User: How does a small helical protein grip a site where exposed hydrophobic side chains lie beside a proline-rich loop and basic strands? The target is a polyketide cyclase/dehydrase from Actinomycetes.

Target: MPLVTDSSITINAPADVVWRVLTDFDAYGEWNPFQVECSSTLVPGAPIDMRFELGPGGLKHKREYIVDVTPGSTFAYSMKPAPLGTVRSLRRHTVVDLGDGRSRYDSHFEITGPVSGLVKLMFGKELIEKFAAVTAAIGPRAEALARG

Starting 91-residue minibinder: LSSFLRALWEEDDGEVFDGEPTEAEQREAQRGLILLSRDLLRGRGEPSEAQLAAARAFFRWLLGDDDNEDQDYSTVVQYARRYLRARRAAQ

Co-folded model of the target and the binder:
Amino acid sequence: MPLVTDSSITINAPADVVWRVLTDFDAYGEWNPFQVECSSTLVPGAPIDMRFELGPGGLKHKREYIVDVTPGSTFAYSMKPAPLGTVRSLRRHTVVDLGDGRSRYDSHFEITGPVSGLVKLMFGKELIEKFAAVTAAIGPRAEALARG
Amino acid sequence: LSSFLRALWEEDDGEVFDGEPTEAEQREAQRGLILLSRDLLRGRGEPSEAQLAAARAFFRWLLGDDDNEDQDYSTVVQYARRYLRARRAAQ
């Protein structure tokens, strides 16, 4: 049983500004309530290094890998395969230009694999809540940047 | 489930391993983790000691700091194998 969450918001900022919020990784600590540090060259196969809290044990360093990038539009990353193909993750960010200085941001996250049901049971609620918080923070950040 | 989540992180005296697992050990561990997941999802009542140890190792690897990844991986493999063997012995 996989964990899958999708959400969308409309942002009163141009798509290139929303894209900048999502890809200016060095600035994540200024706005992102979950991934408080982030670093990547945003090239397929390259690492994306993040610091966040999930579960007990406080702030941790996690390294994932860029799957694909369409500049100005979408990028995704995944964890290294868990031991022996037991779970896989995918995080995708997508920005769609709606015109008139407005954008749609789409958030996607999934955990799949034969052990994903246990991961969903144990940590699914916390993951969903934390990704929802990130989505809620992107709009205000982008709108502030668009005003100057 | 609440007591299981609490037990997952409160007991911290388990063995850790840092040797390179063989391919055969890794295949055993895969089977062990899949069966662990099925058993915990279907189970009622308290998890066994073997279930807790394997689940703890798995989630420490999954949610833990990647700076410790090699040790965590070896530990997952060995505890998953132990669970598979304990399960077979109980049949």
């Amino acid at each position: 049983m996989p964990l899958v969450t999708d959400s969308s918001i409309t942002i009163n900022a141009p798509a290139d500004v929303v894209w900048r919020v999502l890809t200016d990784f060095d600035a994540y600590g200024e706005w992102n309530p979950f991934q408080v540090e982030c670093s990547s060259t945003l090239v397929p196969g390259a690492p994306i290094d993040m610091r966040f809290e999930l579960g007990p044990g406080g702030l941790k360093h996690k390294r994932e890998y860029i799957v694909d990038v369409t500049p100005g539009s979408t990028f995704a990353y995944s964890m290294k395969p868990a031991p022996l193909g037991t779970v896989r993750s995918l995080r995708r960010h997508t920005v769609v230009d709606l015109g008139d200085g407005r954008s749609r941001y789409d958030s996607h996250f999934e955990i799949t694999g034969p052990v994903s049901g246990l991961v969903k049971l144990m940590f699914g609620k916390e993951l969903i809540e934390k990704f929802a918080a990130v989505t809620a923070a992107i709009g205000p950040r982008a709108e502030a940047l668009a005003r100057g | 489930l609440s007591s299981f989540l609490r037990a997952l992180w409160e007991e911290d005296d388990g063995e850790v391993f840092d040797g390179e697992p063989t391919e055969a050990e890794q295949r055993e561990a895969q089977r062990g983790l899949i069966l662990l997941s099925r058993d915990l999802l279907r189970g009622r009542g308290e998890p066994s000691e073997a279930q807790l140890a394997a689940a703890r190792a798995f989630f420490r690897w999954l949610l833990g700091d990647d700076d410790n990844e090699d040790q965590d991986y070896s530990t997952v493999v060995q505890y998953a194998r132990r669970y598979l063997r304990a399960r077979r012995a109980a049949q």

Model: It must cover nonpolar surface without stranding charges away from water. All structures and binding outcomes here are computed, not measured.

User: Binder L33, in helix 2, touches target T86. Does L33R make this a weaker binder?

Model: Yes, far weaker in prediction, so the start remains our baseline, the best design so far. No reliable binding pose emerges; arginine may be too long and charged for this spot.

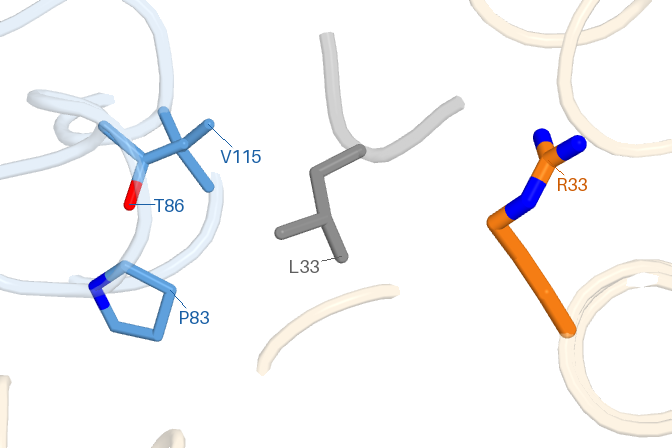
L33R laid onto the earlier pose, with the old side chain gray, the new orange, and target P83, T86 and V115 blue. In every panel, a dashed line is a polar contact in that particular model; only those that persist from model to model count as bonds in the text.

User: Binder Q30, in helix 2, touches target L84 and hydrogen-bonds to its backbone. Does binding survive Q30A intact?

Model: Yes, and predicted binding improves, so Q30A joins the baseline. Alanine loses the hydrogen bond but keeps the contact, and binder R27 now meets the same leucine. A smaller side chain may let the helix settle against this loop.

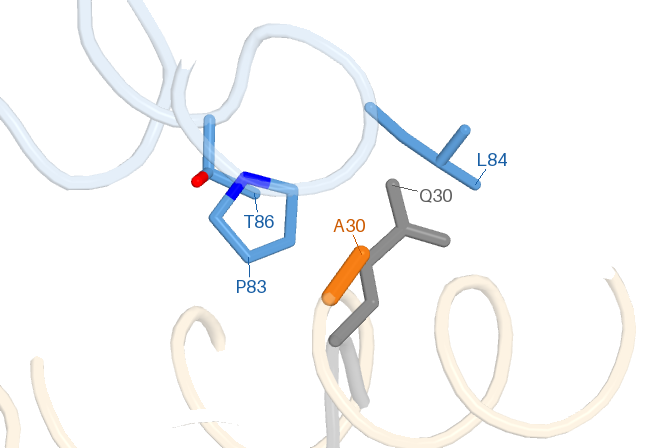
Q30A beside target P83, L84 and T86.

User: Binder V77, in helix 4, grazes target P83. Is binding lost with V77L?

Model: Predicted binding declines, so valine stays. Leucine finds no lasting contact, and binder W61 loses a backbone hydrogen bond to target K80. The extra bulk may disturb nearby packing.

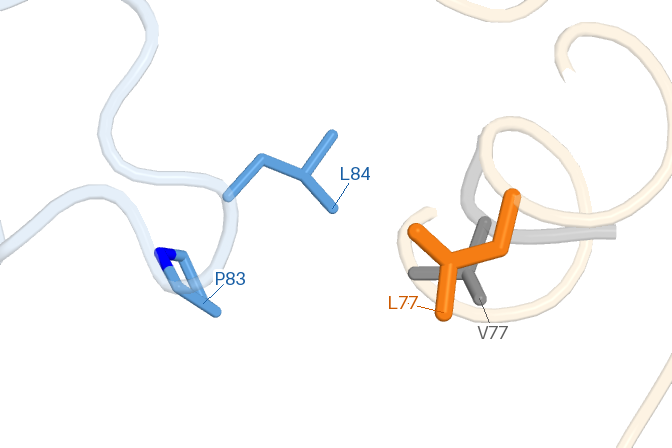
V77L beside target P83 and L84.

User: This round combines L40I, W61F and D66P. Binder L40 in helix 2 touches target L118; W61 in helix 3 covers target M79 through A82; loop residue D66 forms salt bridges with target K62 and K80, plus backbone hydrogen bonds. Is the result a weaker binder?

Model: No, a stronger one in prediction, and all three carry forward. Binder I40 and F61 keep those packing partners, while P66 rests against target H61 and R63, giving up aspartate's polar bonds. Proline may stiffen the loop, but no single edit can take the credit.

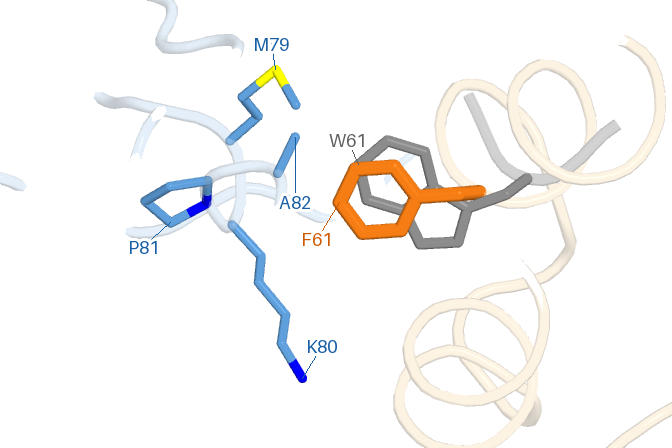
W61F beside target M79, K80, P81 and A82.

User: Binder L1, W9 and R27 touch target L121, P56 and L84, respectively, and E69 meets target Y65 and K80. Does binding survive L1Y, W9Y, R27K and E69K intact?

Model: Yes, predicted binding is about the same, and the baseline stands. Binder Y9 adds a hydrogen bond to target M122's backbone, K27 keeps its contact, Y1 disengages, and K69 approaches the like-charged target K62. Gains and losses may cancel.

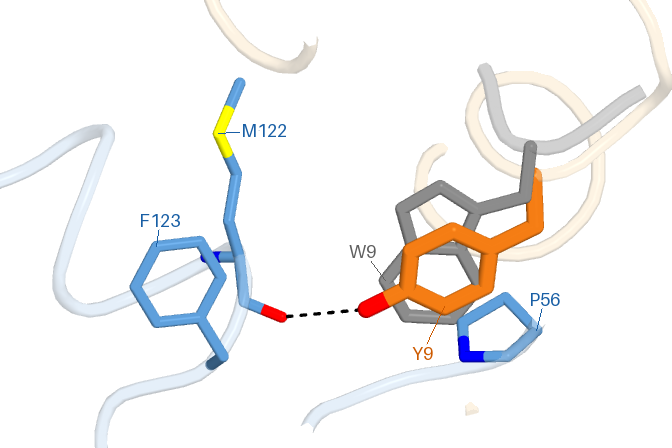
W9Y beside target P56, M122 and F123.

User: Binder S37, in helix 2, meets target V115 and L118; F61 covers target M79 through A82; P66 touches target H61 and R63. Is binding lost with S37Y, F61L and P66S?

Model: Yes, predicted binding falls sharply, and none is kept. There is no dependable pose to inspect. Tyrosine may crowd the target helix, though either other edit could contribute.

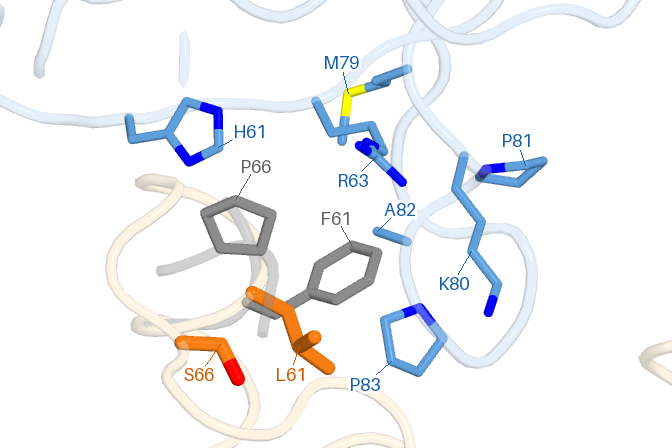
F61L and P66S beside target H61, R63 and M79 through P83.

User: Binder A30 touches target L84. In helix 3, A55 grazes target M122, F61 covers the proline-rich loop, and L62 meets target V119 and K62. Do A30Y, A55F, F61V and L62Y weaken binding?

Model: Yes, modelled binding is weaker, so the baseline holds. Binder Y30 and F55 reach more target surface, but the pose shifts, leaving V61 on target P83 and Y62 on target M79. Added contacts apparently cannot make up for the altered fit.

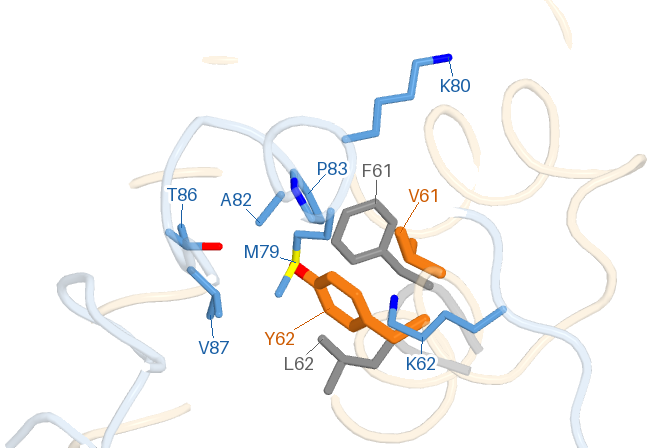
L62Y and F61V beside target K62, M79, K80 and P83.

User: In helix 2, binder L33 touches target P83, I34 meets target T86 and P114, and S37 meets target V115 and L118. Does binding survive L33P, I34L and S37G intact?

Model: No, it is predicted to weaken greatly, and the edits are dropped. No trustworthy pose remains. Proline and glycine both tend to destabilize helices, so this binding face may lose its shape.

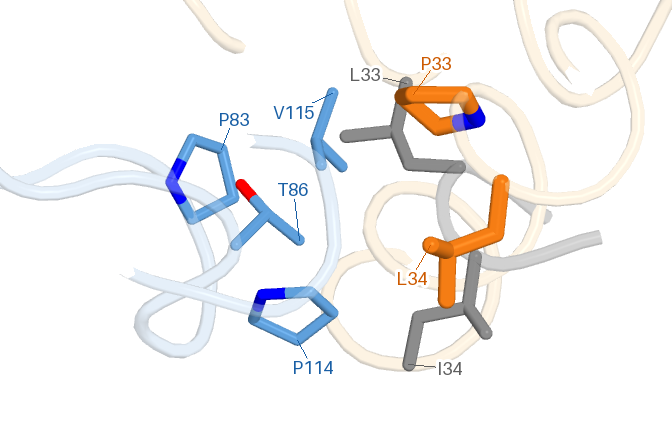
I34L and L33P beside target P83, T86, P114 and V115.

User: Binder E10 sits in a loop without lasting target contact. Is binding lost with E10A?

Model: No, it's preserved in prediction, and the baseline keeps glutamate. Alanine also stays off the target, which probably explains the indifference, although binder W9 picks up target F123.

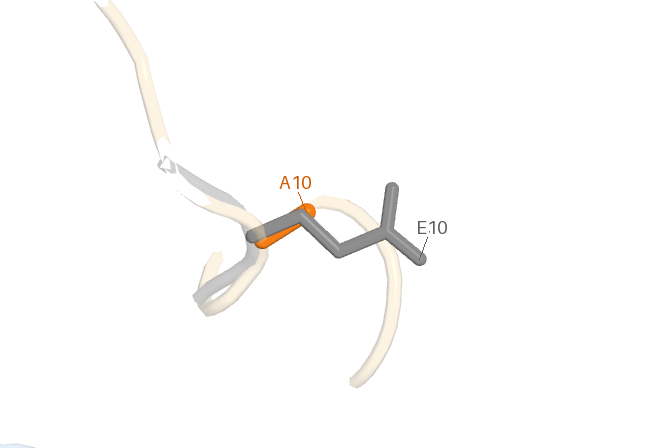
E10A, with no target residue close enough to draw.

User: Binder W9 touches target P56, L33 touches target P83, and Y73 in helix 4 spans target K80, A82 and P83. Do W9V, L33N and Y73L make a weaker binder?

Model: Yes, weaker by prediction, so none carries forward. Binder V9 keeps its contact, N33 only brushes target V115, and L73 retains just target P83. Thinner coverage of the proline-rich loop is a plausible cause.

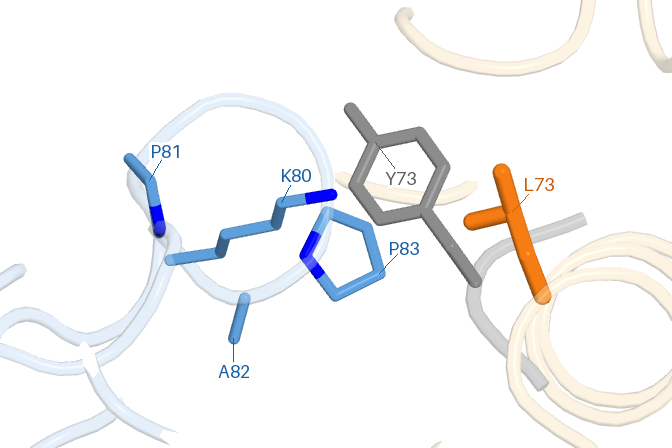
Y73L beside target K80, P81, A82 and P83.

User: Binder L33, F61 and Y73 all touch that loop, while L63 meets target L54, K60 and F123. Does binding survive L33K, F61E, L63W and Y73T intact?

Model: No, computed binding is far weaker, and the baseline stays. The binder cannot be placed reliably. Putting charges where nonpolar side chains met the loop may be costly, as may tryptophan's bulk.

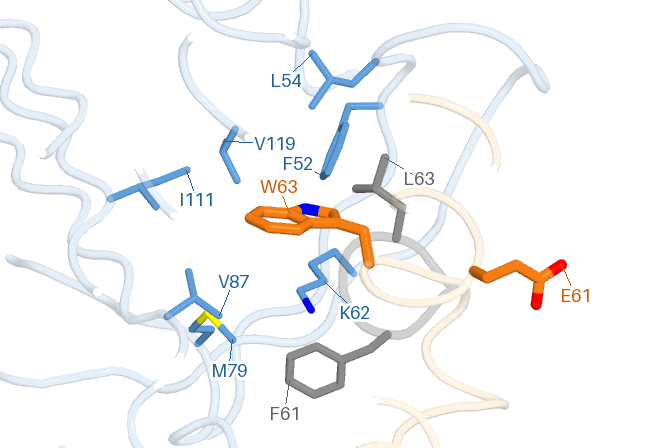
L63W and F61E beside target L54, K62, M79 and V119.

User: Binder L1 and I40 touch target L121 and L118, respectively, and A55 grazes target M122. Is binding lost with L1G, I40V and A55Y?

Model: No, expected binding is about level, leaving the baseline unchanged. Binder G1 lets go, V40 keeps its partner, and Y55 lies against target L118 and M122. Binder L8 loses that methionine, so contacts may simply be traded.

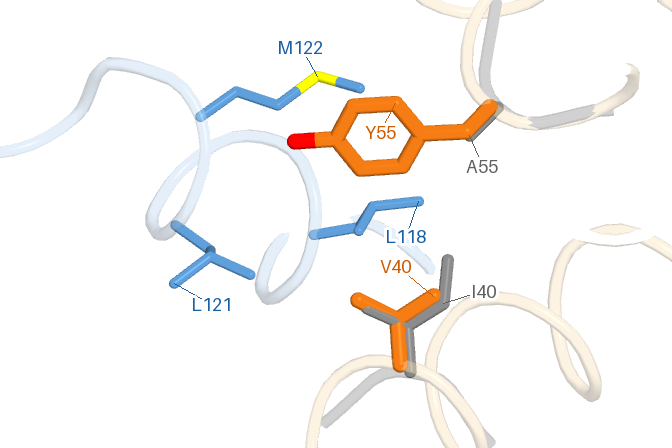
I40V and A55Y beside target L118, L121 and M122.

User: Binder L41, in helix 2, touches target G117 and L121, while F61 and Y73 hold the proline-rich loop. Do L41F, F61V and Y73Q make a weaker binder?

Model: Yes, much weaker in prediction, and they are discarded. Binder F41 adds target L118, but V61 and Q73 disengage and the pose moves. Losing both aromatic rings from the loop is the likely cost.

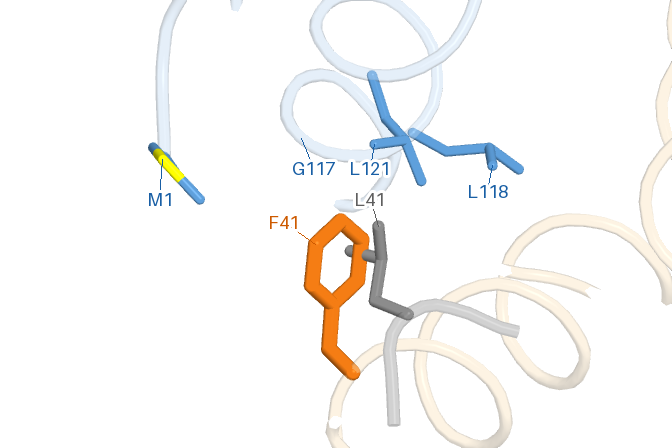
L41F beside target G117, L118 and L121.

User: This round brings A24E, F58L, F59K and D67E. In helix 3, binder F58 touches target V87, V115, L118, V119 and M122, and F59 touches target F123. Binder A24 and D67 lack stable contacts. Does binding survive intact?

Model: Yes, and predicted binding improves, making this the baseline. Binder L58 only skims the target helix, while E24, K59 and E67 make no lasting contact. Elsewhere, binder W9 gains target G55 and F123, and L36 gains target L118. Repacking may help, but the contacts do not clearly explain the gain.

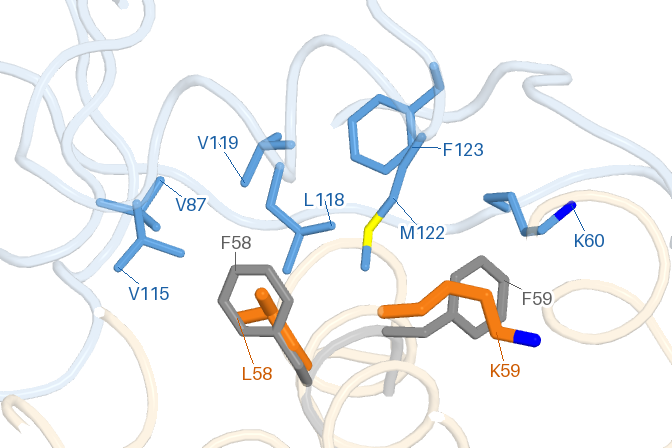
F58L and F59K beside target V115, L118, V119, M122 and F123.

User: Binder Q26, in helix 2, brushes target P83 and L84. Is binding lost with Q26N?

Model: No, modelled binding is preserved, and glutamine stays. Asparagine brushes the same residues, suggesting that this edge position contributes little.

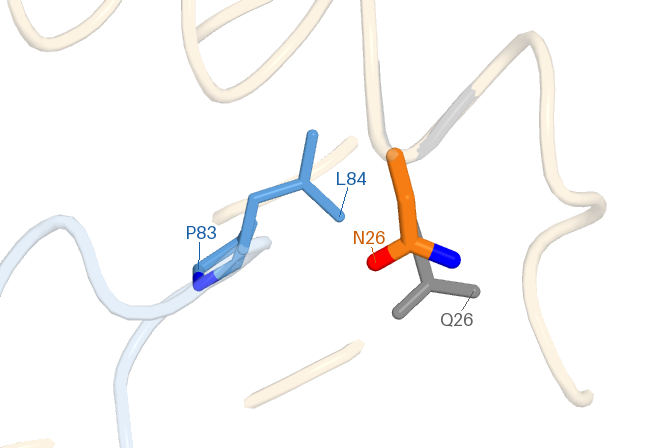
Q26N beside target P83 and L84.

User: Binder V76, in helix 4, rests on target P83. Does V76L make a weaker binder?

Model: No, predicted binding is essentially unchanged, so the baseline keeps valine. Leucine lightly touches target A82 and P83; its extra carbon apparently adds little.

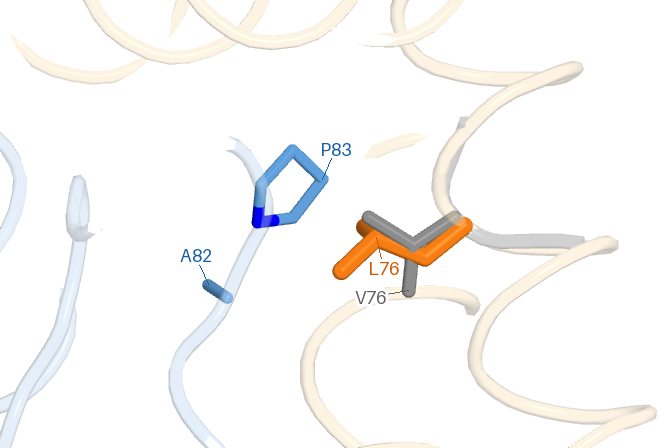
V76L beside target A82 and P83.

User: Which design comes out best overall?

Model: The one carrying A24E, Q30A, L40I, F58L, F59K, W61F, D66P and D67E. It is predicted to bind far better than the start, with a confidently modelled interface.

Final design: LSSFLRALWEEDDGEVFDGEPTEEEQREAARGLILLSRDILRGRGEPSEAQLAAARALKRFLLGDPENEDQDYSTVVQYARRYLRARRAAQ

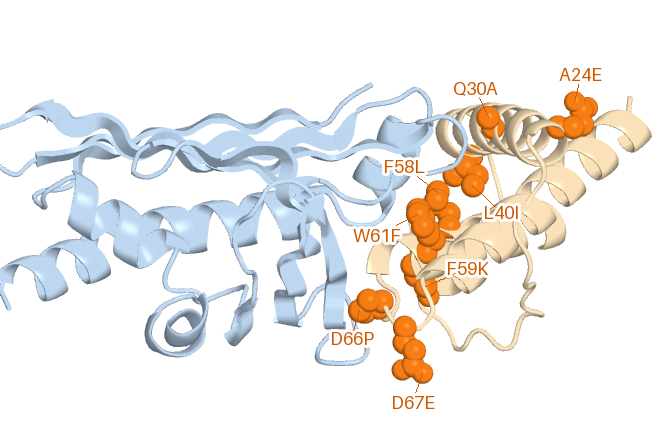
The final complex, with the target pale blue, the binder pale orange, and side chains that differ from the start as orange spheres.

User: What does this target want from a binder?

Model: The predictions favor nonpolar coverage of two surfaces. The target loop from M79 to L84 takes aromatic binder residues at 61 and 73, leucine at 33, alanine at 30 and valine at 77. The target stretch from V115 to F123 takes binder W9, aliphatic I40, L41 and L62, and small S37. At the rim, binder P66 meets the strand, E69 hydrogen-bonds to target Y65, and D70 pairs with target K80. Rings at binder 58 and 59 appear dispensable.

The predictions disfavor arginine at binder 33 and leucine at 77. Less certainly, because those edits came in groups, they argue against removing the rings at 61 and 73, adding bulk at 37, or putting helix breakers in helix 2.